Tuning an antibody against a Gfo/Idh/MocA family protein

The target is an alphaproteobacterial protein of the Gfo/Idh/MocA family, possibly just one domain of it. The site spans a small group of strands and the helices and loops around them. The binder is an antibody Fv.

Target: MTTWGLIGASTIAAEHMIGAFRSNGGQITSVLSADAERAERYAEAHGITRGMTSLEEMLADPGLDAVYISTTNEKHFAQAMAAIAAGKHVLCEKPLATTIGDA

Starting binder: VH: QVQLVQSGAEVKKPGASVKLSCKASGFTSTLDFISWVRQAPGQGLEWMGEINVVLGDTNYAQKFQGRVTITADTSTSTAYMELSSLRSEDTAVYYCAREEVVIVEGEGIIIMALLASWGQGTLVTVSS VL: DIQMTQSPSSLSASVGDKVTITCHASQGIFGFLAWYQQKPGKAPKPLIYAASTLQSGVPSRFSGGGSGADYTLTISSLQPEDFATYYCQQSLQRTLTFGQGTKVEIK

Co-folded model of the target and the binder:
Amino acid sequence: MTTWGLIGASTIAAEHMIGAFRSNGGQITSVLSADAERAERYAEAHGITRGMTSLEEMLADPGLDAVYISTTNEKHFAQAMAAIAAGKHVLCEKPLATTIGDA
Amino acid sequence: QVQLVQSGAEVKKPGASVKLSCKASGFTSTLDFISWVRQAPGQGLEWMGEINVVLGDTNYAQKFQGRVTITADTSTSTAYMELSSLRSEDTAVYYCAREEVVIVEGEGIIIMALLASWGQGTLVTVSS
Amino acid sequence: DIQMTQSPSSLSASVGDKVTITCHASQGIFGFLAWYQQKPGKAPKPLIYAASTLQSGVPSRFSGGGSGADYTLTISSLQPEDFATYYCQQSLQRTLTFGQGTKVEIK
């Protein structure tokens, strides 16, 4: 079973990707938002184990396989590179192009 | 281009340990991972584990958990893999491979590790 | 762990033949798939990543496709240098896994 973390408590994740991950043998154990109350409410609404505010804490989970990034463009590249450095693989919602070009 | 040079062939008895080395031309990024992959004679590829060579974090395949230890020395740009409690079925060629981060735009953006550069392989023979 | 199953395990073909190799993942992997080529006595080398993107320097006769749990490697017209063993590999999970390999032999 693939374990996903959501970086961003987004509408697109809720409308499409949570269902896609679950129907493809995945589980979602965490969601990240800068706002702790938003993270907790989103987690509760979608049956996600934890709402979180710390990217480092999310990425420290040895059980986490991959992350889905749906935050604003300004943060995508840094979040993606942090995830890769922690051994997690990344699926990122477009648009990411302006930050990826720095790589 | 990263070149990976591995240590020479080893002959071991059951119950022993082996420690292999993999020297790269340079490790300087927190994105630098080395994987270890083995291949028994006439068999397929089997991923054993990886290390982030700068940060020191490791991740091991469950089959090898408790028997494999992967380490790295950034000052010499060298990764090591130690496999303990050897048995005859551990006879294999052991490869190190450097992961490269690749980025692909499609319906979403995939960012994944690719085993881009491989060492020449080290034969380990375990026989009684 | 995600199990990767290749089909066929081996095949015989002639120079100029079209060859298709399939790879089935035990769960959907969202295109997190690579293909490798290995010749006898040599280390594997990457051919394709993210299911369909050719590695630099790989001839255009190689192509990859598929989605979800099912992926393909196609060689449109076999050349003498293409006789090798091919492996798929998932990169979705932290634990990477390979298919068992497909040996392409000269007929």
């Amino acid at each position: 079973m693939t374990t996903w973390g959501l970086i961003g408590a987004s509408t697109i994740a809720a409308e499409h990707m949570i269902g896609a991950f679950r129907s493809n043998g995945g589980q979602i154990t965490s969601v990240l938002s800068a706002d702790a109350e938003r993270a907790e409410r989103y987690a509760e609404a979608h049956g996600i184990t934890r709402g979180m505010t710390s990217l480092e804490e999310m990425l420290a989970d040895p059980g986490l396989d991959a992350v889905y990034i749906s935050t604003t463009n300004e943060k995508h590249f840094a979040q993606a590179m942090a995830a890769i450095a922690a051994g997690k693989h990344v699926l990122c919602e477009k648009p990411l192009a302006t930050t990826i070009g720095d790589a | 281009q990263v070149q990976l040079v591995q240590s020479g062939a080893e002959v071991k008895k059951p119950g022993a340990s082996v420690k292999l080395s993999c020297k790269a031309s340079g490790f300087t990024s927190t994105l630098d991972f080395i994987s270890w992959v083995r291949q028994a004679p006439g068999q397929g590829l089997e991923w054993m584990g990886e290390i982030n060579v700068v940060l020191g974090d490791t991740n091991y395949a469950q089959k090898f958990q408790g028997r494999v230890t992967i380490t790295a020395d950034t000052s010499t740009s060298t990764a090591y893999m130690e496999l303990s409690s050897l048995r005859s079925e551990d006879t294999a060629v052991y490869y190190c491979a450097r992961e490269e981060v690749v980025i692909v735009e499609g319906e979403g953006i995939i960012i994944m590790a690719l085993l881009a550069s491989w060492g020449q392989g080290t034969l380990v023979t375990v026989s009684s | 762990d995600i199990q990767m199953t290749q089909s066929p395990s081996s095949l015989s073909a002639s120079v100029g033949d079209k060859v298709t190799i399939t790879c089935h993942a035990s769960q959907g992997i969202f295109g997190f798939l690579a293909w490798y080529q290995q010749k006898p006595g040599k280390a594997p080398k990457p051919l394709i990543y993210a299911a369909s993107t050719l590695q630099s320097g790989v001839p255009s006769r190689f192509s990859g496709g598929g989605s979800g749990a099912d992926y393909t490697l196609t060689i449109s017209s076999l050349q003498p240098e293409d006789f090798a063993t091919y492996y798929c590999q998932q990169s979705l999970q932290r634990t990477l896994t390979f298919g068992q390999g497909t040996k392409v032999e000269i007929k």

Every structure and outcome here is a prediction, with no binding measurement behind it. Numbering runs sequentially along each chain. Binder residues are marked heavy or light, and all others belong to the target. Each round makes one or two swaps in the reference, the best design so far.

1. Heavy T30 (CDR-H1) and heavy L55 (CDR-H2) only graze target A85. What happens to affinity with heavy T30D and L55K? Result: Predicted affinity rises, and both swaps enter the reference. The new residues still only graze A85, so contacts explain little, and neither swap can take sole credit.

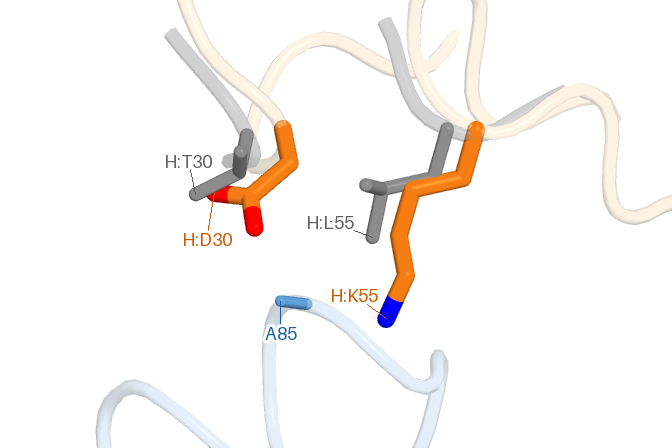
Heavy T30D and L55K near target A85, with old side chains gray, new ones orange and target residues blue. Only one of the repeated predictions is pictured each time, with dashes for its possible hydrogen bonds; some don't hold up in repeat predictions, and the text doesn't count them.

2. Light Q93, in CDR-L3, hydrogen-bonds to target T2 and rests against T2 and D65. Would light Q93S disrupt binding? Result: Yes, modelled binding weakens. Serine hydrogen-bonds to D65 but gives up the original contacts, probably because it is too short to lie along this surface.

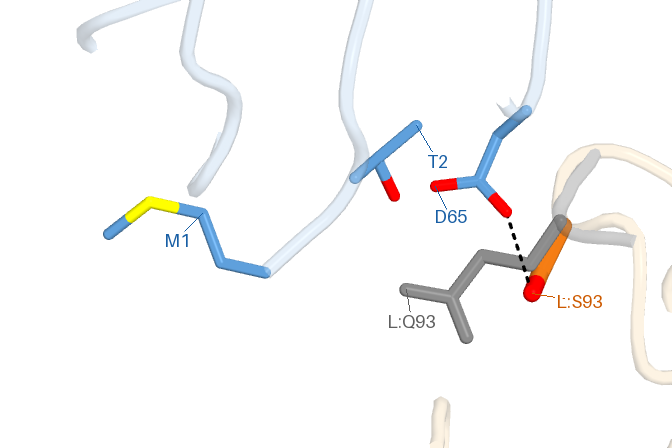
Light Q93S with target M1, T2 and D65.

3. Heavy G108, in CDR-H3, brushes target C92. What is the net effect of heavy G108L? Result: A predicted gain in binding, and the swap is kept. Leucine reaches target M17, L91 and E93, while heavy I103 settles against L96. The side chain likely covers a largely greasy patch that glycine leaves open.

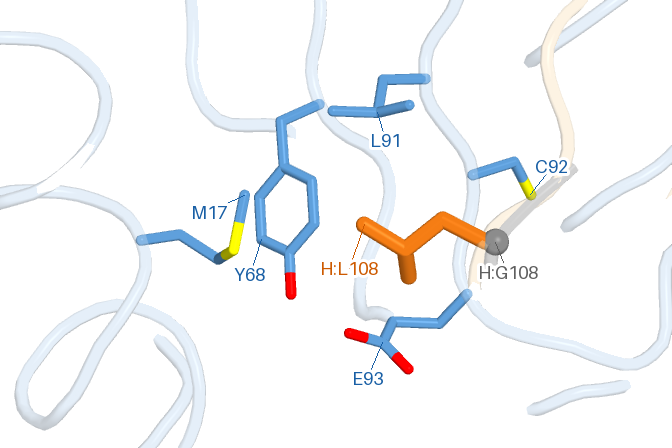
Heavy G108L with target M17, Y68, L91, C92 and E93.

4. Heavy I109 pairs backbones with target C92 and lies against C92, K94, P95 and L96, while heavy I110 skims V90 and L91. How does affinity respond to heavy I109S with I110F? Result: Computed affinity falls. Phenylalanine meets L91, but serine keeps only the backbone bond, and heavy G106 loses its bond to K94. Lost isoleucine packing is a plausible cause, though the swaps are not separated.

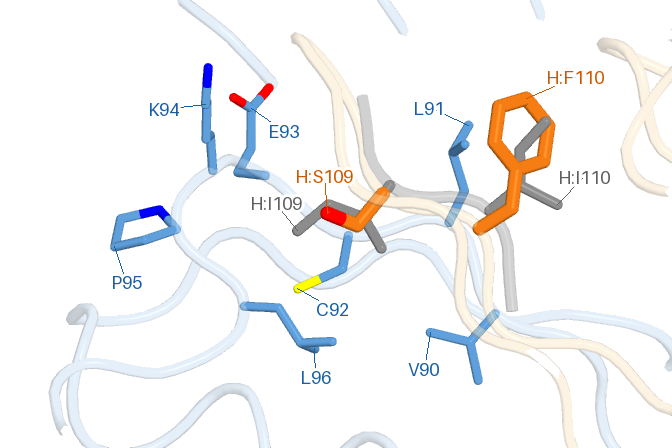
Heavy I109S and I110F with target V90 through L96.

5. Light L92 nestles against target T2 and W4, and its backbone hydrogen-bonds to H89. Would light L92N disrupt binding? Result: No, predicted binding looks undisturbed, and the reference stands. Asparagine loses the W4 and H89 contacts but bonds to T2, while light Q93 shifts its bond to M1. A similarly sized polar residue apparently compensates.

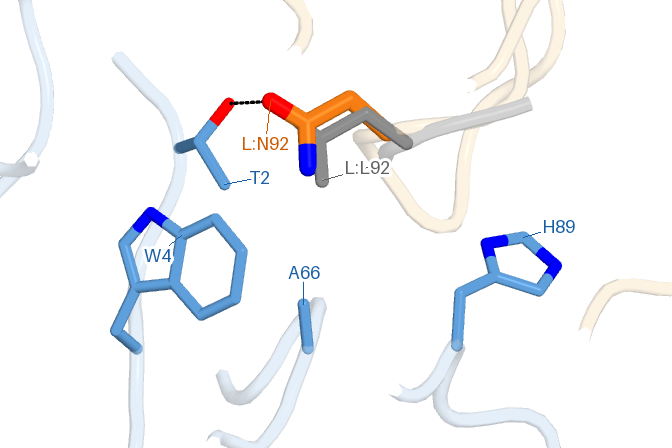
Light L92N with target T2, W4, A66 and H89.

6. Heavy A113, in CDR-H3, makes only glancing contact with target H89. What is the net effect of heavy A113R? Result: A net gain in modelled binding, so this joins the reference. Arginine lies against target I84 and G87, although heavy V101 leaves I84. No salt bridge appears, suggesting that its long reach matters.

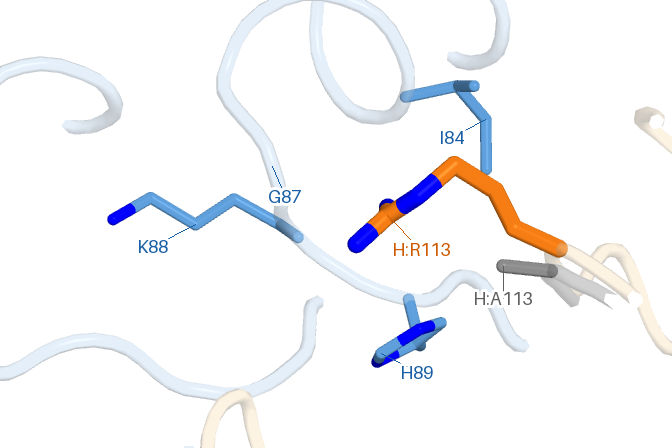
Heavy A113R with target I84, G87, K88 and H89.

7. Heavy L31 leans on target I84 and A85, in a helix. What happens to affinity with heavy L31N? Result: Expected affinity holds steady. Asparagine keeps both contacts and hydrogen-bonds to the A85 backbone, perhaps offsetting its less greasy surface.

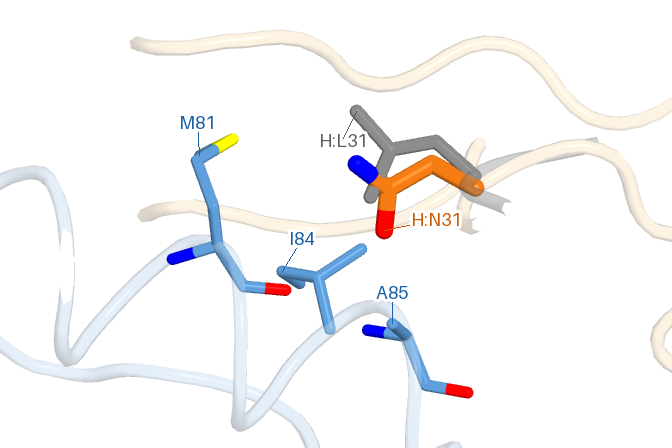
Heavy L31N with target M81, I84 and A85.

8. Light L96, in CDR-L3, scarcely reaches target H89. Would light L96F disrupt binding? Result: No, computed binding is about the same. The ring meets H89, and heavy R113 gains hydrogen bonds to G87 and H89, yet these additions bring no clear benefit.

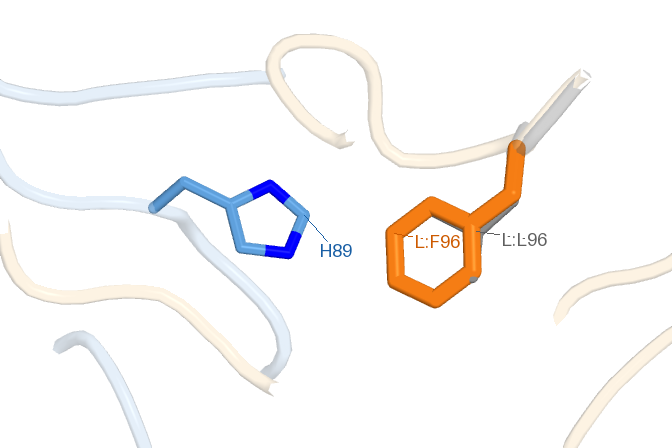
Light L96F with target H89.

9. Heavy I110 only skims target V90 and L91. What is the net effect of heavy I110V? Result: No net effect is predicted. Valine is equally peripheral, so the missing carbon probably matters little. A new salt bridge from heavy E105 to target K94 does not tip the balance.

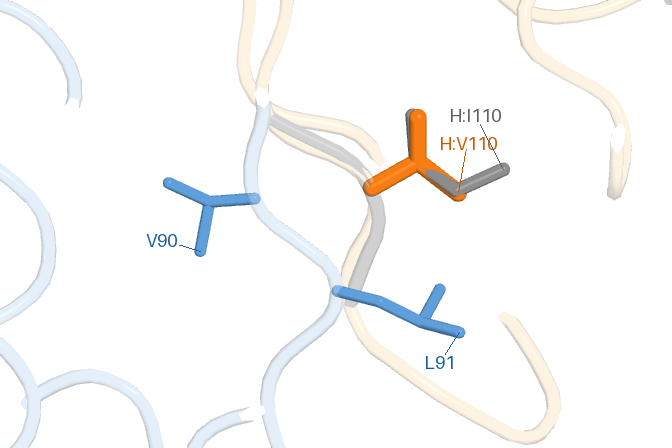
Heavy I110V with target V90 and L91.

10. Heavy R113 stretches along target I84 and G87. What happens to affinity with heavy R113D? Result: Predicted affinity falls sharply. Aspartate just grazes I84 and H89. It probably lacks the reach, and its negative charge may sit poorly beside hydrophobic surface and backbone carbonyls.

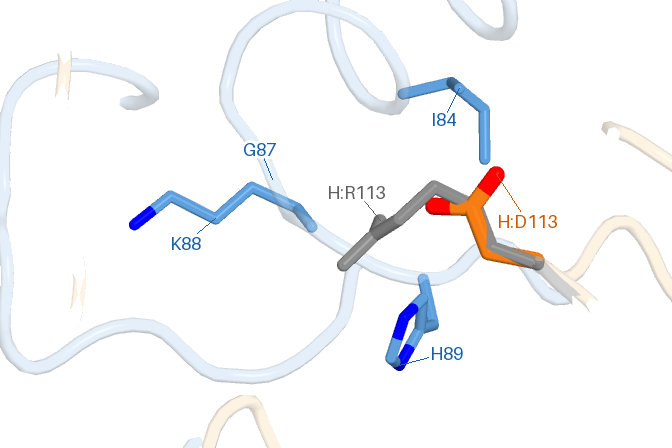
Heavy R113D with target I84, G87, K88 and H89.

11. Light L96 sits at the fringe of target H89. Would light L96Q disrupt binding? Result: No, modelled binding looks undisturbed. Glutamine makes no lasting target contact. With aliphatic, aromatic and polar residues faring alike, this position seems to contribute little.

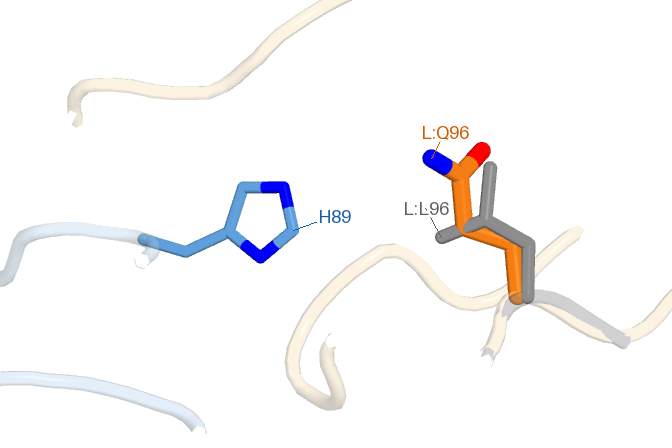
Light L96Q with target H89.

12. Light Q93 bonds to target T2 and touches both T2 and D65. What is the net effect of light Q93H? Result: Essentially none is predicted. Histidine loses T2 but stays against D65, and light R94 picks up target G63. Set beside serine, this suggests that covering D65 matters more than bonding to T2.

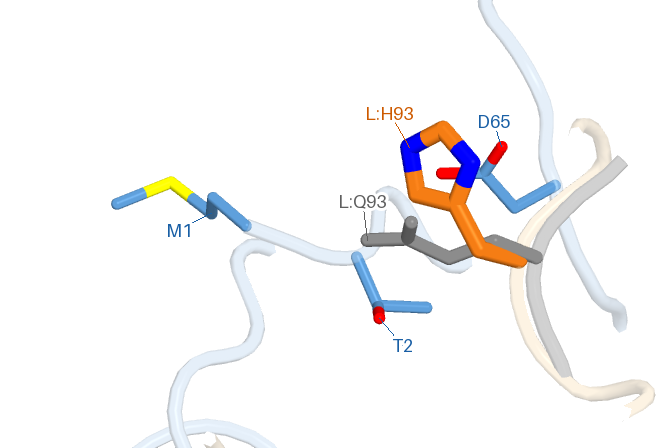
Light Q93H with target M1, T2 and D65.

13. Heavy N52 hydrogen-bonds to the target A85 backbone, and heavy L108 now contacts M17, Y68, L91 and E93. How does affinity respond to heavy N52S with L108G? Result: Computed affinity falls. Both the bond and the packing disappear. Round 3 suggests that removing leucine is costly, while the share due to serine remains unknown.

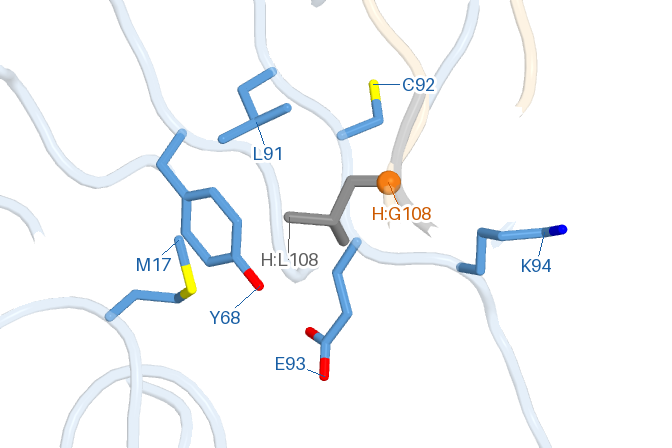
Heavy L108G with target M17, Y68 and L91 through K94.

14. Light F32, in CDR-L1, covers target H89, V90 and L91, while light L92 contacts T2, W4 and H89. Would light F32I with L92H disrupt binding? Result: Yes, predicted binding drops steeply. Isoleucine retains only H89, whereas histidine adds hydrogen bonds to T2 and H89. Lost strand coverage or an awkward ring at light 92 could each be responsible.

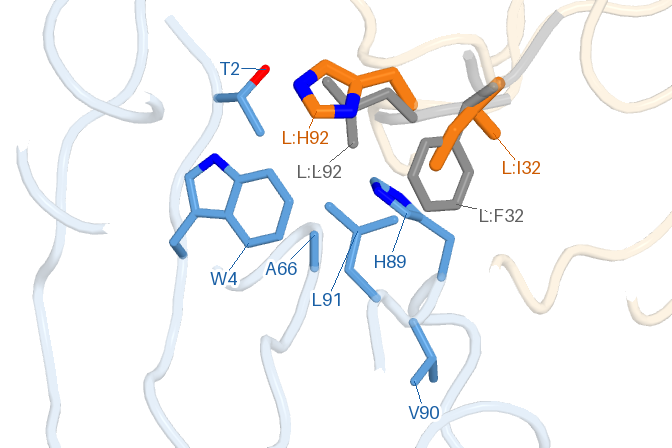
Light F32I and L92H with target T2, W4, A66, H89, V90 and L91.

15. Heavy I103 rests on target L96, and light L92 sits against T2 and W4 while bonding to H89. What is the net effect of heavy I103T with light L92F? Result: A large loss in modelled binding. Threonine all but leaves L96, and phenylalanine keeps T2 and W4 but loses the backbone bond. This round alone cannot divide the blame.

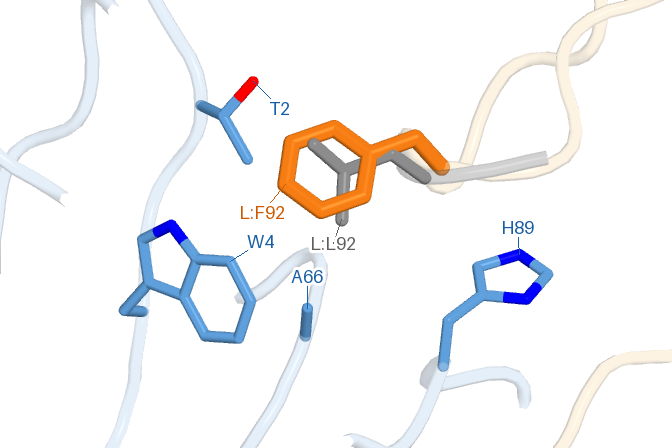
Light L92F with target T2, W4, A66 and H89.

16. Light Q27, in CDR-L1, hydrogen-bonds to the backbone and side chain of target T2 and touches G25. What happens to affinity with light Q27Y? Result: Expected affinity holds steady. Tyrosine trades those bonds for packing against N24 and G25, apparently an even exchange.

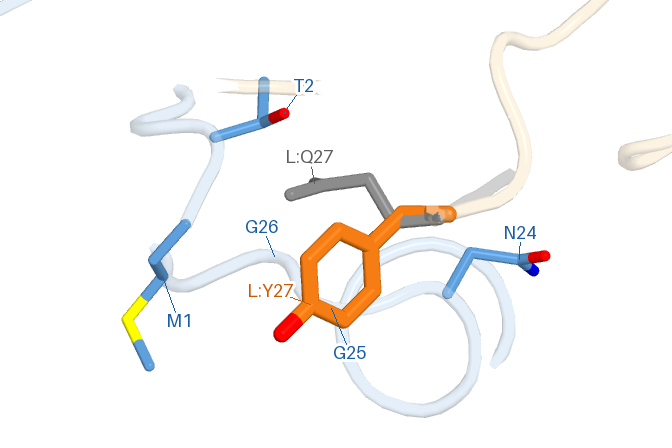
Light Q27Y with target M1, T2, N24, G25 and G26.

17. Light L92 touches target T2 and W4 and bonds to H89. Would light L92F alone disrupt binding? Result: Yes, computed binding is badly disrupted, enough to account for round 15. The H89 bond goes again, but asparagine loses it harmlessly, so the bulky ring is the likelier problem.

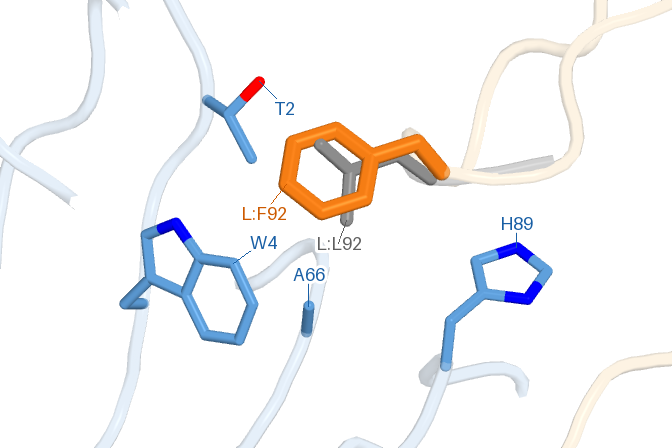
Light L92F with target T2, W4, A66 and H89.

18. Light S91 bonds through its backbone to target H89, and light Q93 contacts T2 and D65. What is the net effect of light S91Q with Q93N? Result: No net effect is predicted. Those contacts survive, which may explain the tolerance. Asparagine also bonds to target M1, and light R94 forms a salt bridge with D65, without clear gain.

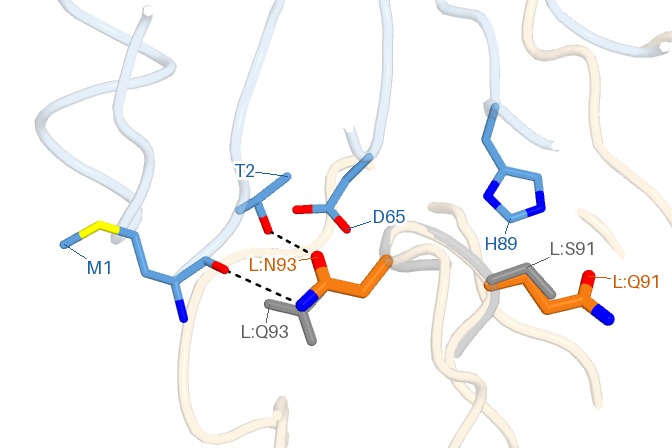
Light S91Q and Q93N with target M1, T2, D65 and H89.

The best design is the reference from round 6, carrying heavy T30D, L55K, G108L and A113R. It is predicted to bind far better than the start, with a confidently modelled interface.

Final binder: VH: QVQLVQSGAEVKKPGASVKLSCKASGFTSDLDFISWVRQAPGQGLEWMGEINVVKGDTNYAQKFQGRVTITADTSTSTAYMELSSLRSEDTAVYYCAREEVVIVEGELIIIMRLLASWGQGTLVTVSS VL: DIQMTQSPSSLSASVGDKVTITCHASQGIFGFLAWYQQKPGKAPKPLIYAASTLQSGVPSRFSGGGSGADYTLTISSLQPEDFATYYCQQSLQRTLTFGQGTKVEIK

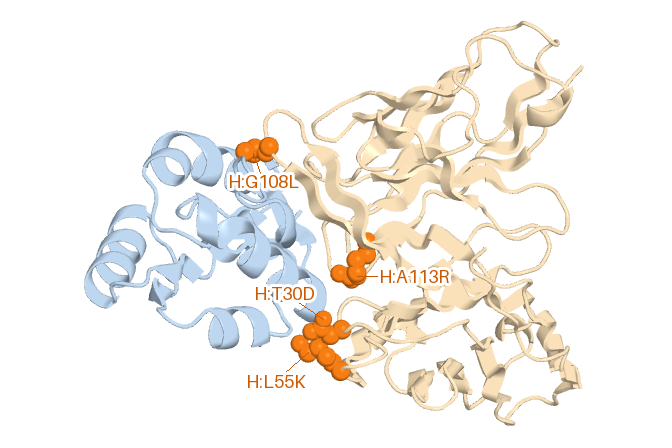
The final complex, with the target pale blue, the binder pale orange and the changed side chains as orange spheres.

What does this target want? The predictions favor a CDR-H3 that pairs backbones with the target strand, through heavy I109 at C92 and heavy I111 at V90, and covers the neighboring surface with hydrophobic side chains. They favor leucine at heavy 108, beside target M17 and L91, and a long arginine at heavy 113, along I84 and G87. The charged pair at heavy 30 and 55 also helps, for unclear reasons.

On the light chain, the modelled interface rests on aromatic F30 against target W4, A20 and F21, and aromatic F32 over H89 to L91, though neither is tested alone. Light 92 suits a medium-sized leucine or asparagine, and light 93 needs enough side chain to cover D65. Heavy 31 and 110 and light 27 and 96 tolerate the single swaps tried.

The predictions argue against aspartate at heavy 113, glycine at heavy 108, phenylalanine at light 92 and serine at light 93. Paired swaps also suggest caution about shrinking heavy I109 or light F32, and extra hydrogen bonds alone are no dependable route to stronger predicted binding.